Biochemist: The residue that catches my eye is a phenylalanine on a target helix, with lysines close by. The target is a YafQ family toxin of a type II toxin-antitoxin system from Verrucomicrobiota, and the binder is a nanobody, numbered sequentially along its chain.

Target: MRRLVRTSQFKRDFKKRILIAADEVALADVLDRLVAGAPFEPRHRDHSVKGTRDRIRDCHVKSDLVLLYQIEGDIVILRRLGTHSDLFE

Starting binder: QVQLQESGGGLVQAGGSLRLSCAASGGTRYVSAMAWFRQAPGKAREFAAGITIGSGRTDYEDSVKGRFTISRDNAKNTMYLQMNSLKPEDTAVYYCAADSVGDDDEEIREEDMYYWGKGTQVTVSS

The predicted pose of the binder on its target:
């Protein structure tokens, strides 16, 4: 089982968003999978972020809600949360 | 959406006791800490007591140590604040607040609280 750790930027991203109940449920599903080391589904489109040497990953929690995360041993580092536009533009 | 509902406020004489409750509902799976903040008339809101969900670590503002006890019933998703030896200066609106996806080792801070209740009035008469 992995442990979750959040960055300061994740805290700011999280606080900035108004999460509806569906977002909270979808995020909990993704976090449960990361904690357990369970596989993602195709809809998550989990992949490496270009230019980060596969250390930072992009997971689509929902179609317009992206989690950027990183695995370091038994720690999941939660780095960013937001729309694709917020995170990459 | 996580929702927080406070109860147990009221009017009490100095030296008396009250027990505040904060029931959490909704997508609470990753609520990582809960806390009580209080705001006296004309003053800034201040931390009173907090508890982490993972380890149950507690923290208290100095003026309430030994008089207030925070606890949590994990099965009911409810946090409690037992307030004993109440003083007129404890008069305030008490707010329940919660952080999400936090590390159990982090200090409980007002700026990290994401979810907030509407507050419950505590009035301590002299």
């Amino acid at each position: 089982m992995r442990r979750l750790v959040r960055t300061s930027q994740f805290k700011r991203d999280f606080k900035k968003r108004i999460l509806i109940a569906a977002d909270e449920v979808a995020l909990a599903d993704v976090l449960d999978r990361l904690v357990a080391g369970a596989p993602f589904e195709p809809r998550h489109r989990d992949h490496s972020v270009k230019g980060t040497r596969d250390r930072i990953r992009d997971c689509h929690v929902k179609s317009d809600l992206v989690l950027l995360y990183q695995i370091e041993g038994d720690i999941v580092i939660l780095r960013r949360l937001g729309t694709h536009s917020d995170l990459f533009e | 959406q996580v929702q927080l509902q406070e109860s147990g406020g009221g009017l009490v004489q100095a030296g008396g006791s009250l027990r505040l409750s904060c029931a959490a509902s909704g997508g609470t799976r990753y609520v990582s800490a809960m806390a009580w903040f209080r705001q006296a008339p004309g003053k800034a809101r201040e931390f009173a007591a907090g508890i982490t969900i993972g380890s149950g670590r507690t923290d208290y503002e100095d003026s309430v140590k030994g008089r207030f006890t925070i606890s949590r019933d994990n099965a009911k998703n409810t946090m409690y604040l037992q307030m004993n030896s109440l003083k007129p200066e404890d008069t305030a609106v008490y707010y329940c607040a919660a952080d999400s996806v936090g590390d159990d080792d982090e200090e409980i801070r007002e700026e990290d609280m994401y979810y907030w209740g509407k507050g419950t009035q505590v009035t301590v008469s002299s």

Structural biologist: That is target F14. Binder CDR3 lies against it and reaches target R6 and K11, while CDR1 meets the helix bearing target A28, L31 and D32. Every structure and binding effect here comes from computation, not measurement. Each variant is built on, and compared with, the best design so far, the incumbent.

Biochemist: Up, down or flat: how does Y to R at position 30 affect binding?

Structural biologist: Down, in the prediction. Binder Y30, in CDR1, rests against target L4, A28, L31 and D32, and hydrogen bonds to D32's side chain and backbone. Arginine forms a salt bridge with D32 but loses L4 and those hydrogen bonds, and binder R29 loses its own bridge to D32. The ring probably suits this partly nonpolar patch better.

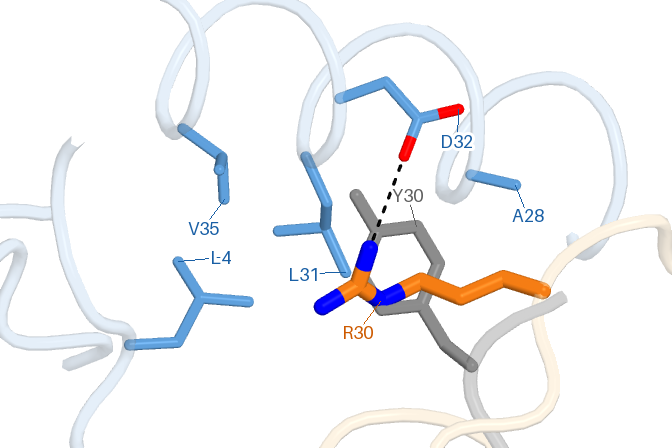
Y to R at position 30 near target L4, A28, L31 and D32, with the old side chain gray, the new one orange and target residues blue. Dashes in these pictures mark polar contacts in a single prediction; the description keeps to bonds found in a majority of the models.

Biochemist: Does D to G at position 103 bind more tightly than the incumbent?

Structural biologist: Yes, it is predicted to, and it becomes the incumbent. Binder D103, in CDR3, has a salt bridge with target R3, whereas glycine makes no lasting contact. The contacts don't explain the gain; perhaps glycine lets the loop bend more comfortably.

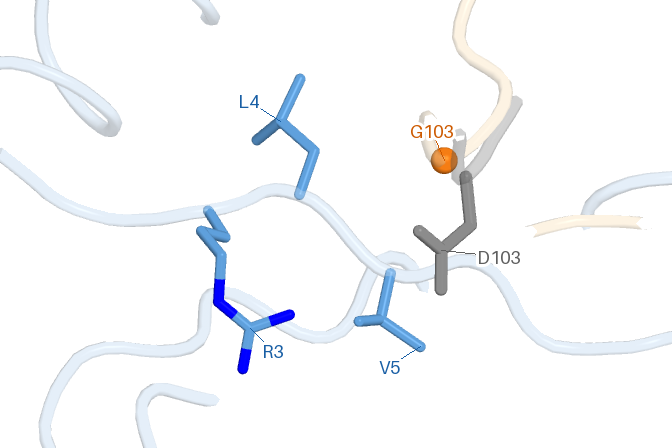
D to G at position 103, beside target R3, L4 and V5.

Biochemist: What happens if we go with D to S at position 99?

Structural biologist: Predicted binding gets much weaker. Binder D99, in CDR3, forms a salt bridge with R6 on a target strand. Serine is shorter and uncharged, and the binder can no longer be placed reliably, which suggests that bridge is an anchor.

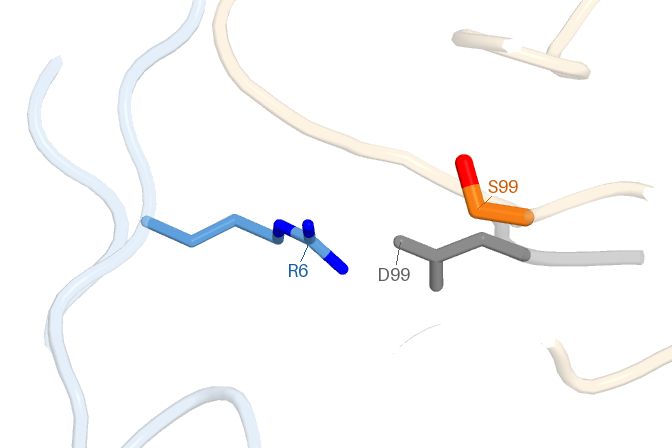
D to S at position 99, with target R6.

Biochemist: How does D to E at position 112 alter binding?

Structural biologist: It badly erodes computed binding. Binder D112, also in CDR3, lies against target K11 and pairs with its charge. Glutamate keeps the charge, yet no dependable complex emerges. Its extra methylene may put the carboxylate in the wrong place.

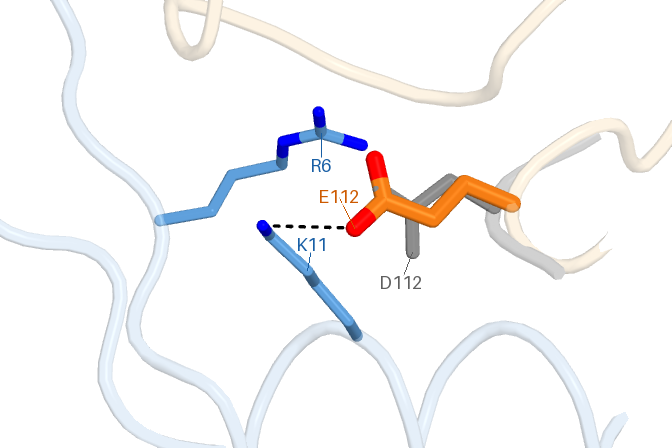
D to E at position 112, near target R6 and K11.

Biochemist: I need something at least as good as the incumbent. Does Y to W at position 114 clear that bar?

Structural biologist: No, it is predicted to fall far short. Binder Y114, in CDR3, leans on target F14 and K15 and hydrogen bonds to the loop backbone at target R17 and L19. Tryptophan keeps the packing without those bonds, and binder Y115 loses its hydrogen bond to target E24. The bulkier ring seems unable to present a donor to the loop.

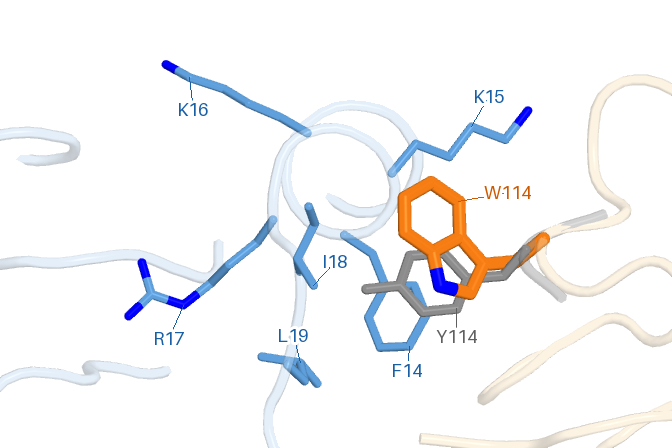
Y to W at position 114, near target F14, K15, R17 and L19.

Biochemist: What's the likely effect of D to N at position 99?

Structural biologist: A large predicted loss. Asparagine has nearly aspartate's shape but cannot form the salt bridge to target R6, and again the binder's placement is uncertain. Together with serine, that points to a need for the negative charge itself.

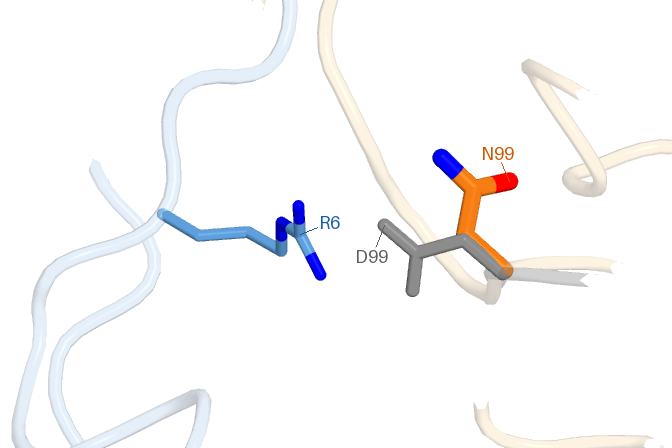
D to N at position 99, with target R6.

Biochemist: Up, down or flat for Y to F at position 114?

Structural biologist: Down, as modelled, though less steeply than with tryptophan. Phenylalanine still touches target F14 and K15, but without the hydroxyl it cannot bond to the backbone of R17 and L19. Binder Y115 again lets go of target E24. Packing alone appears insufficient here.

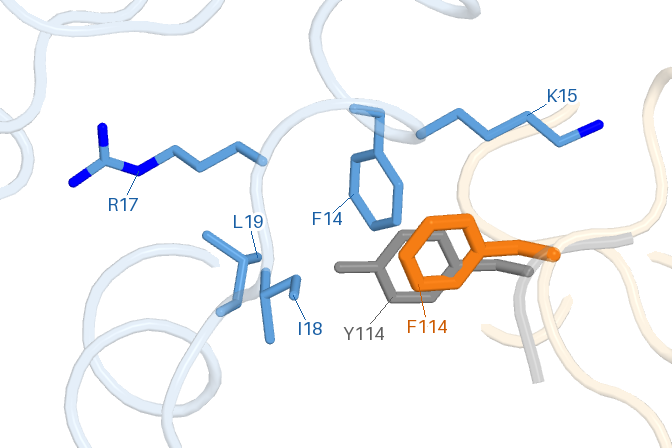
Y to F at position 114, near target F14, K15, R17 and L19.

Biochemist: Does V to Y at position 101 give a tighter binder than the incumbent?

Structural biologist: Yes, by prediction, so it is carried forward. Binder V101, in CDR3, sits among target F10, F14 and L31. Tyrosine keeps those and reaches L27 too. Filling this hydrophobic pocket more fully probably outweighs the losses elsewhere, including binder E106's salt bridge to target K11.

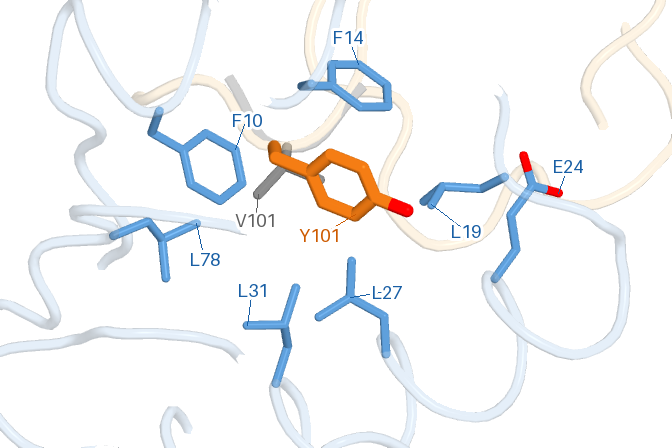
V to Y at position 101, among target F10, F14, L27 and L31.

Biochemist: With Y101 in place, what happens if we go with Y to W at position 114?

Structural biologist: Modelled binding again gets much weaker. Tyrosine here bonds to the backbone of target R17, while tryptophan only rests on F14 and K15. The larger residue at binder position 101 evidently doesn't rescue it.

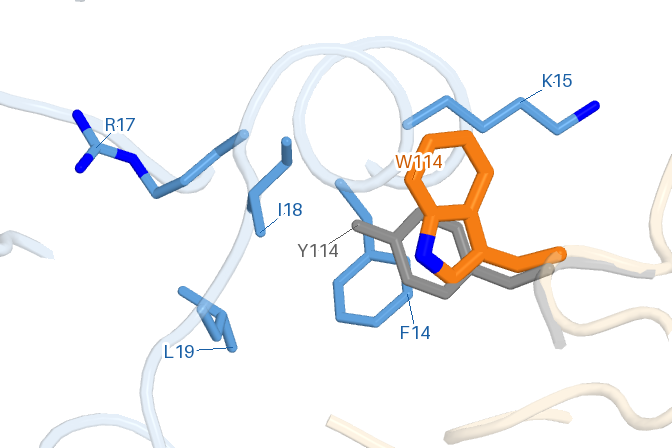
Y to W at position 114, beside target F14, K15 and R17.

Biochemist: Briefly, what does S to V at position 100 do?

Structural biologist: It boosts predicted binding, giving a new incumbent. Both residues hydrogen bond to target R6 through the CDR3 backbone and touch F14, but valine's nonpolar branch plausibly suits that ring better. Binder Q1 also settles against target E24, while binder Y101 leaves target F10 and binder Y114 leaves target K15.

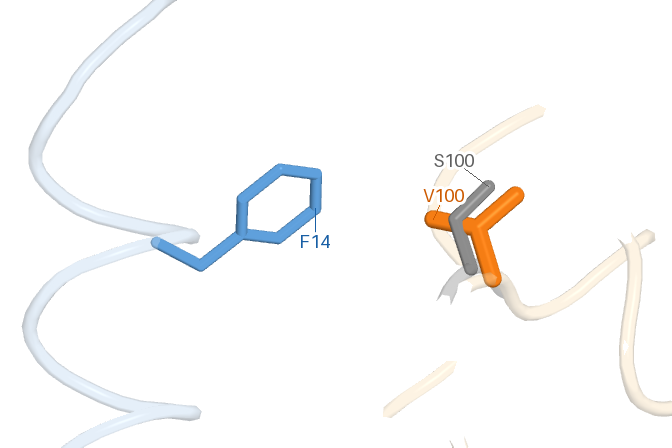
S to V at position 100, with target F14.

Biochemist: Is T to V at position 52 at least as good as the incumbent?

Structural biologist: Yes, it roughly matches it in the prediction, but with no gain the incumbent stays. Neither residue at this CDR2 position keeps contact with the target, so swapping a hydroxyl for a methyl presumably matters little.

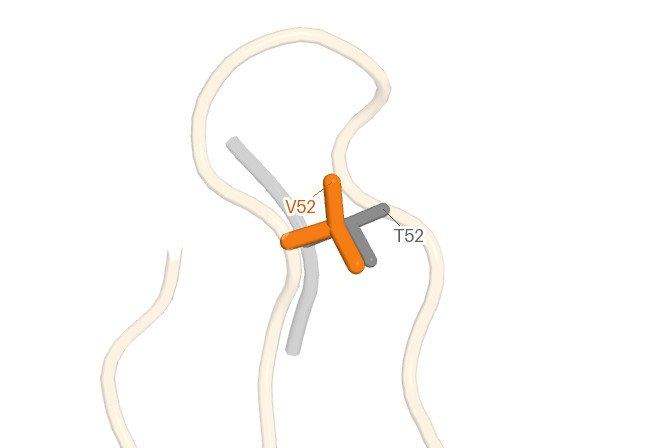
T to V at position 52, with no target residue near enough to draw.

Biochemist: What's the likely effect of R to N at position 29 together with E to Q at position 106?

Structural biologist: Likely a large loss in computed binding. Binder R29, in CDR1, pairs with target D32, and binder E106, in CDR3, with target R6. Asparagine loses contact and glutamine merely grazes R6. Removing these salt bridges is the probable cause, but I can't divide the blame.

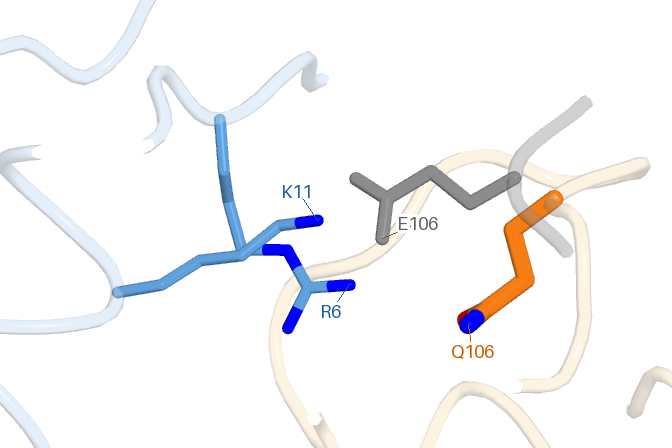
E to Q at position 106, near target R6 and K11.

Biochemist: Up, down or flat with Y to E at position 30?

Structural biologist: Sharply down, in the model. Tyrosine's packing on target L4, A28 and L31 disappears along with its bonds to D32, and glutamate ends up near target E24, which should repel it. Neither charge tried here replaces the ring, and the negative one seems especially unwelcome by this acidic helix.

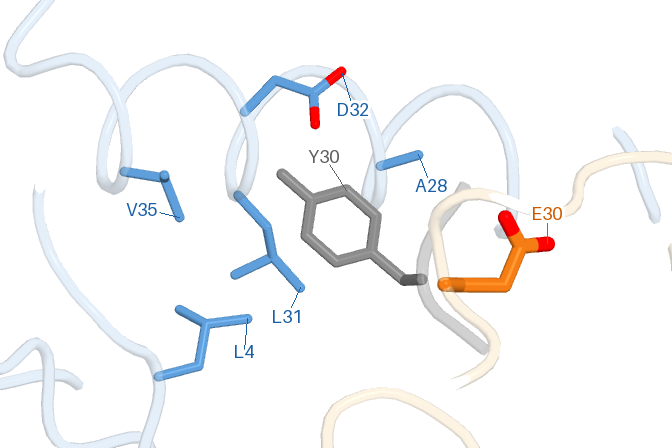
Y to E at position 30, near target L4, A28, L31 and D32.

Biochemist: Does combining Y to R at position 101 with D to Y at position 112 tighten binding?

Structural biologist: No; predicted binding is far weaker, with no trustworthy arrangement of the complex. One change swaps the ring against target F14, L27 and L31 for a charge, and the other removes the acid paired with target K11. Either could be responsible.

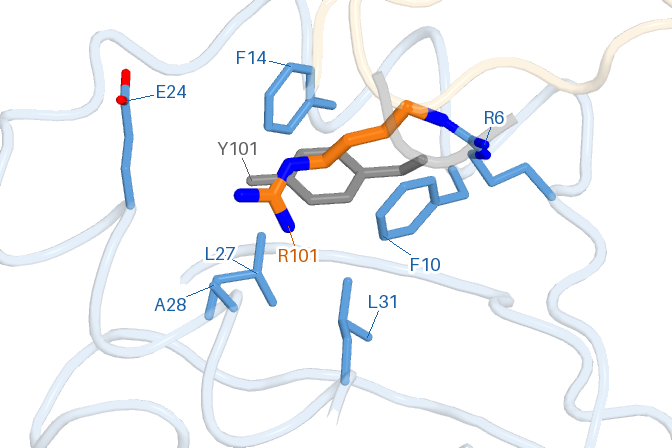
Y to R at position 101, among target F10, F14, L27 and L31.

Biochemist: What happens with V to D at position 100 plus Y to H at position 115?

Structural biologist: Binding is expected to get much weaker. Aspartate keeps the backbone bond to target R6 and still touches F14, but sets a charge against that ring. Histidine, shorter than tyrosine, loses CDR3's hydrogen bond to target E24. Both look unfavorable, though this variant can't separate them.

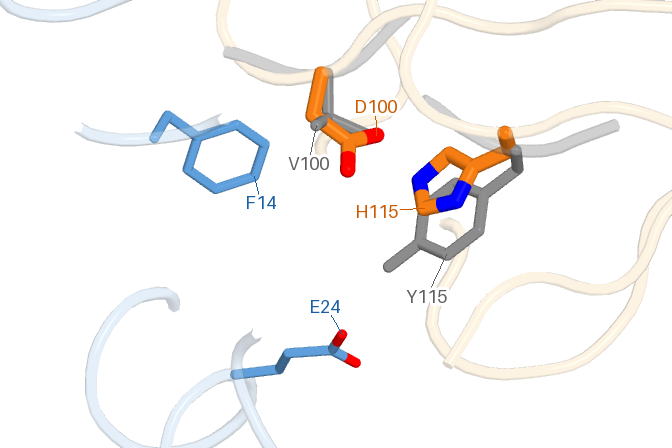
V to D at position 100 and Y to H at position 115, with target F14 and E24.

Biochemist: In short, how does S to N at position 55 with Y to R at position 114 affect binding?

Structural biologist: It boosts predicted binding, and both changes are kept. Binder position 55, in CDR2, makes no stable target contact either way. In the incumbent, Y114 by now only touches target F14; arginine keeps that and hydrogen bonds to the backbone of F14 and R17. A long, flexible donor may supply what phenylalanine and tryptophan do not, though no variant isolates its contribution.

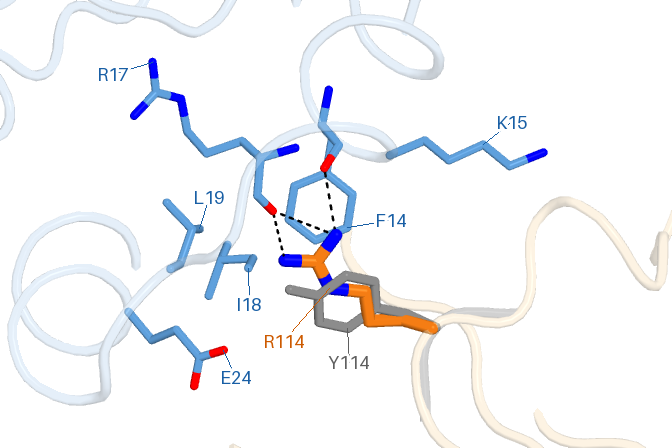
Y to R at position 114, near target F14, K15 and R17.

Biochemist: Which design comes out best overall?

Structural biologist: That one, with N55, V100, Y101, G103 and R114. It is predicted to bind far better than the start, with a confidently modelled interface, although binder R109 sits near the like charge of target K11.

Final binder: QVQLQESGGGLVQAGGSLRLSCAASGGTRYVSAMAWFRQAPGKAREFAAGITIGNGRTDYEDSVKGRFTISRDNAKNTMYLQMNSLKPEDTAVYYCAADVYGGDDEEIREEDMRYWGKGTQVTVSS

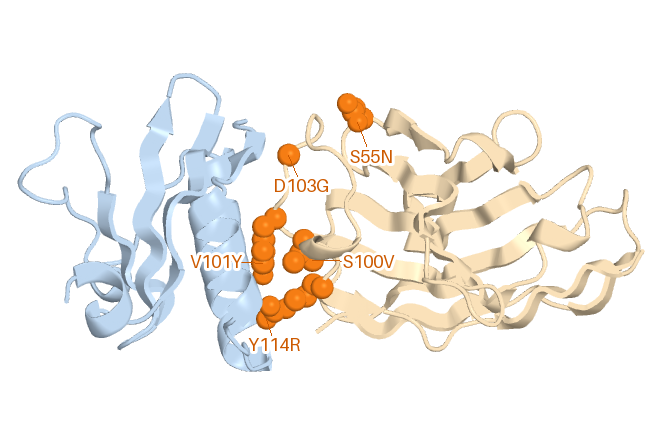
The whole final complex, with the target pale blue, the binder pale orange and side chains that differ from the start as orange spheres.

Biochemist: So what does this target want from a binder?

Structural biologist: The predictions favor a hydrophobic center ringed by well-placed polar partners. On the binder, that means tyrosine at 101 against target F14, L27 and L31, valine at 100 beside F14, and tyrosine at 30 spanning the nonpolar patch and D32. They favor aspartate at 99 for target R6, aspartate at 112 for target K11, and a donor at 114, such as arginine, that reaches the backbone around target R17. Binder R29, E106 and Y115 look worth keeping, though they are only changed in pairs, while glycine is preferred to aspartate at 103.

They disfavor neutralizing 99, lengthening 112, placing a charge at 30, or using phenylalanine or tryptophan at 114. Charges at 100 and 101 are also suspect, on the weaker evidence of paired changes.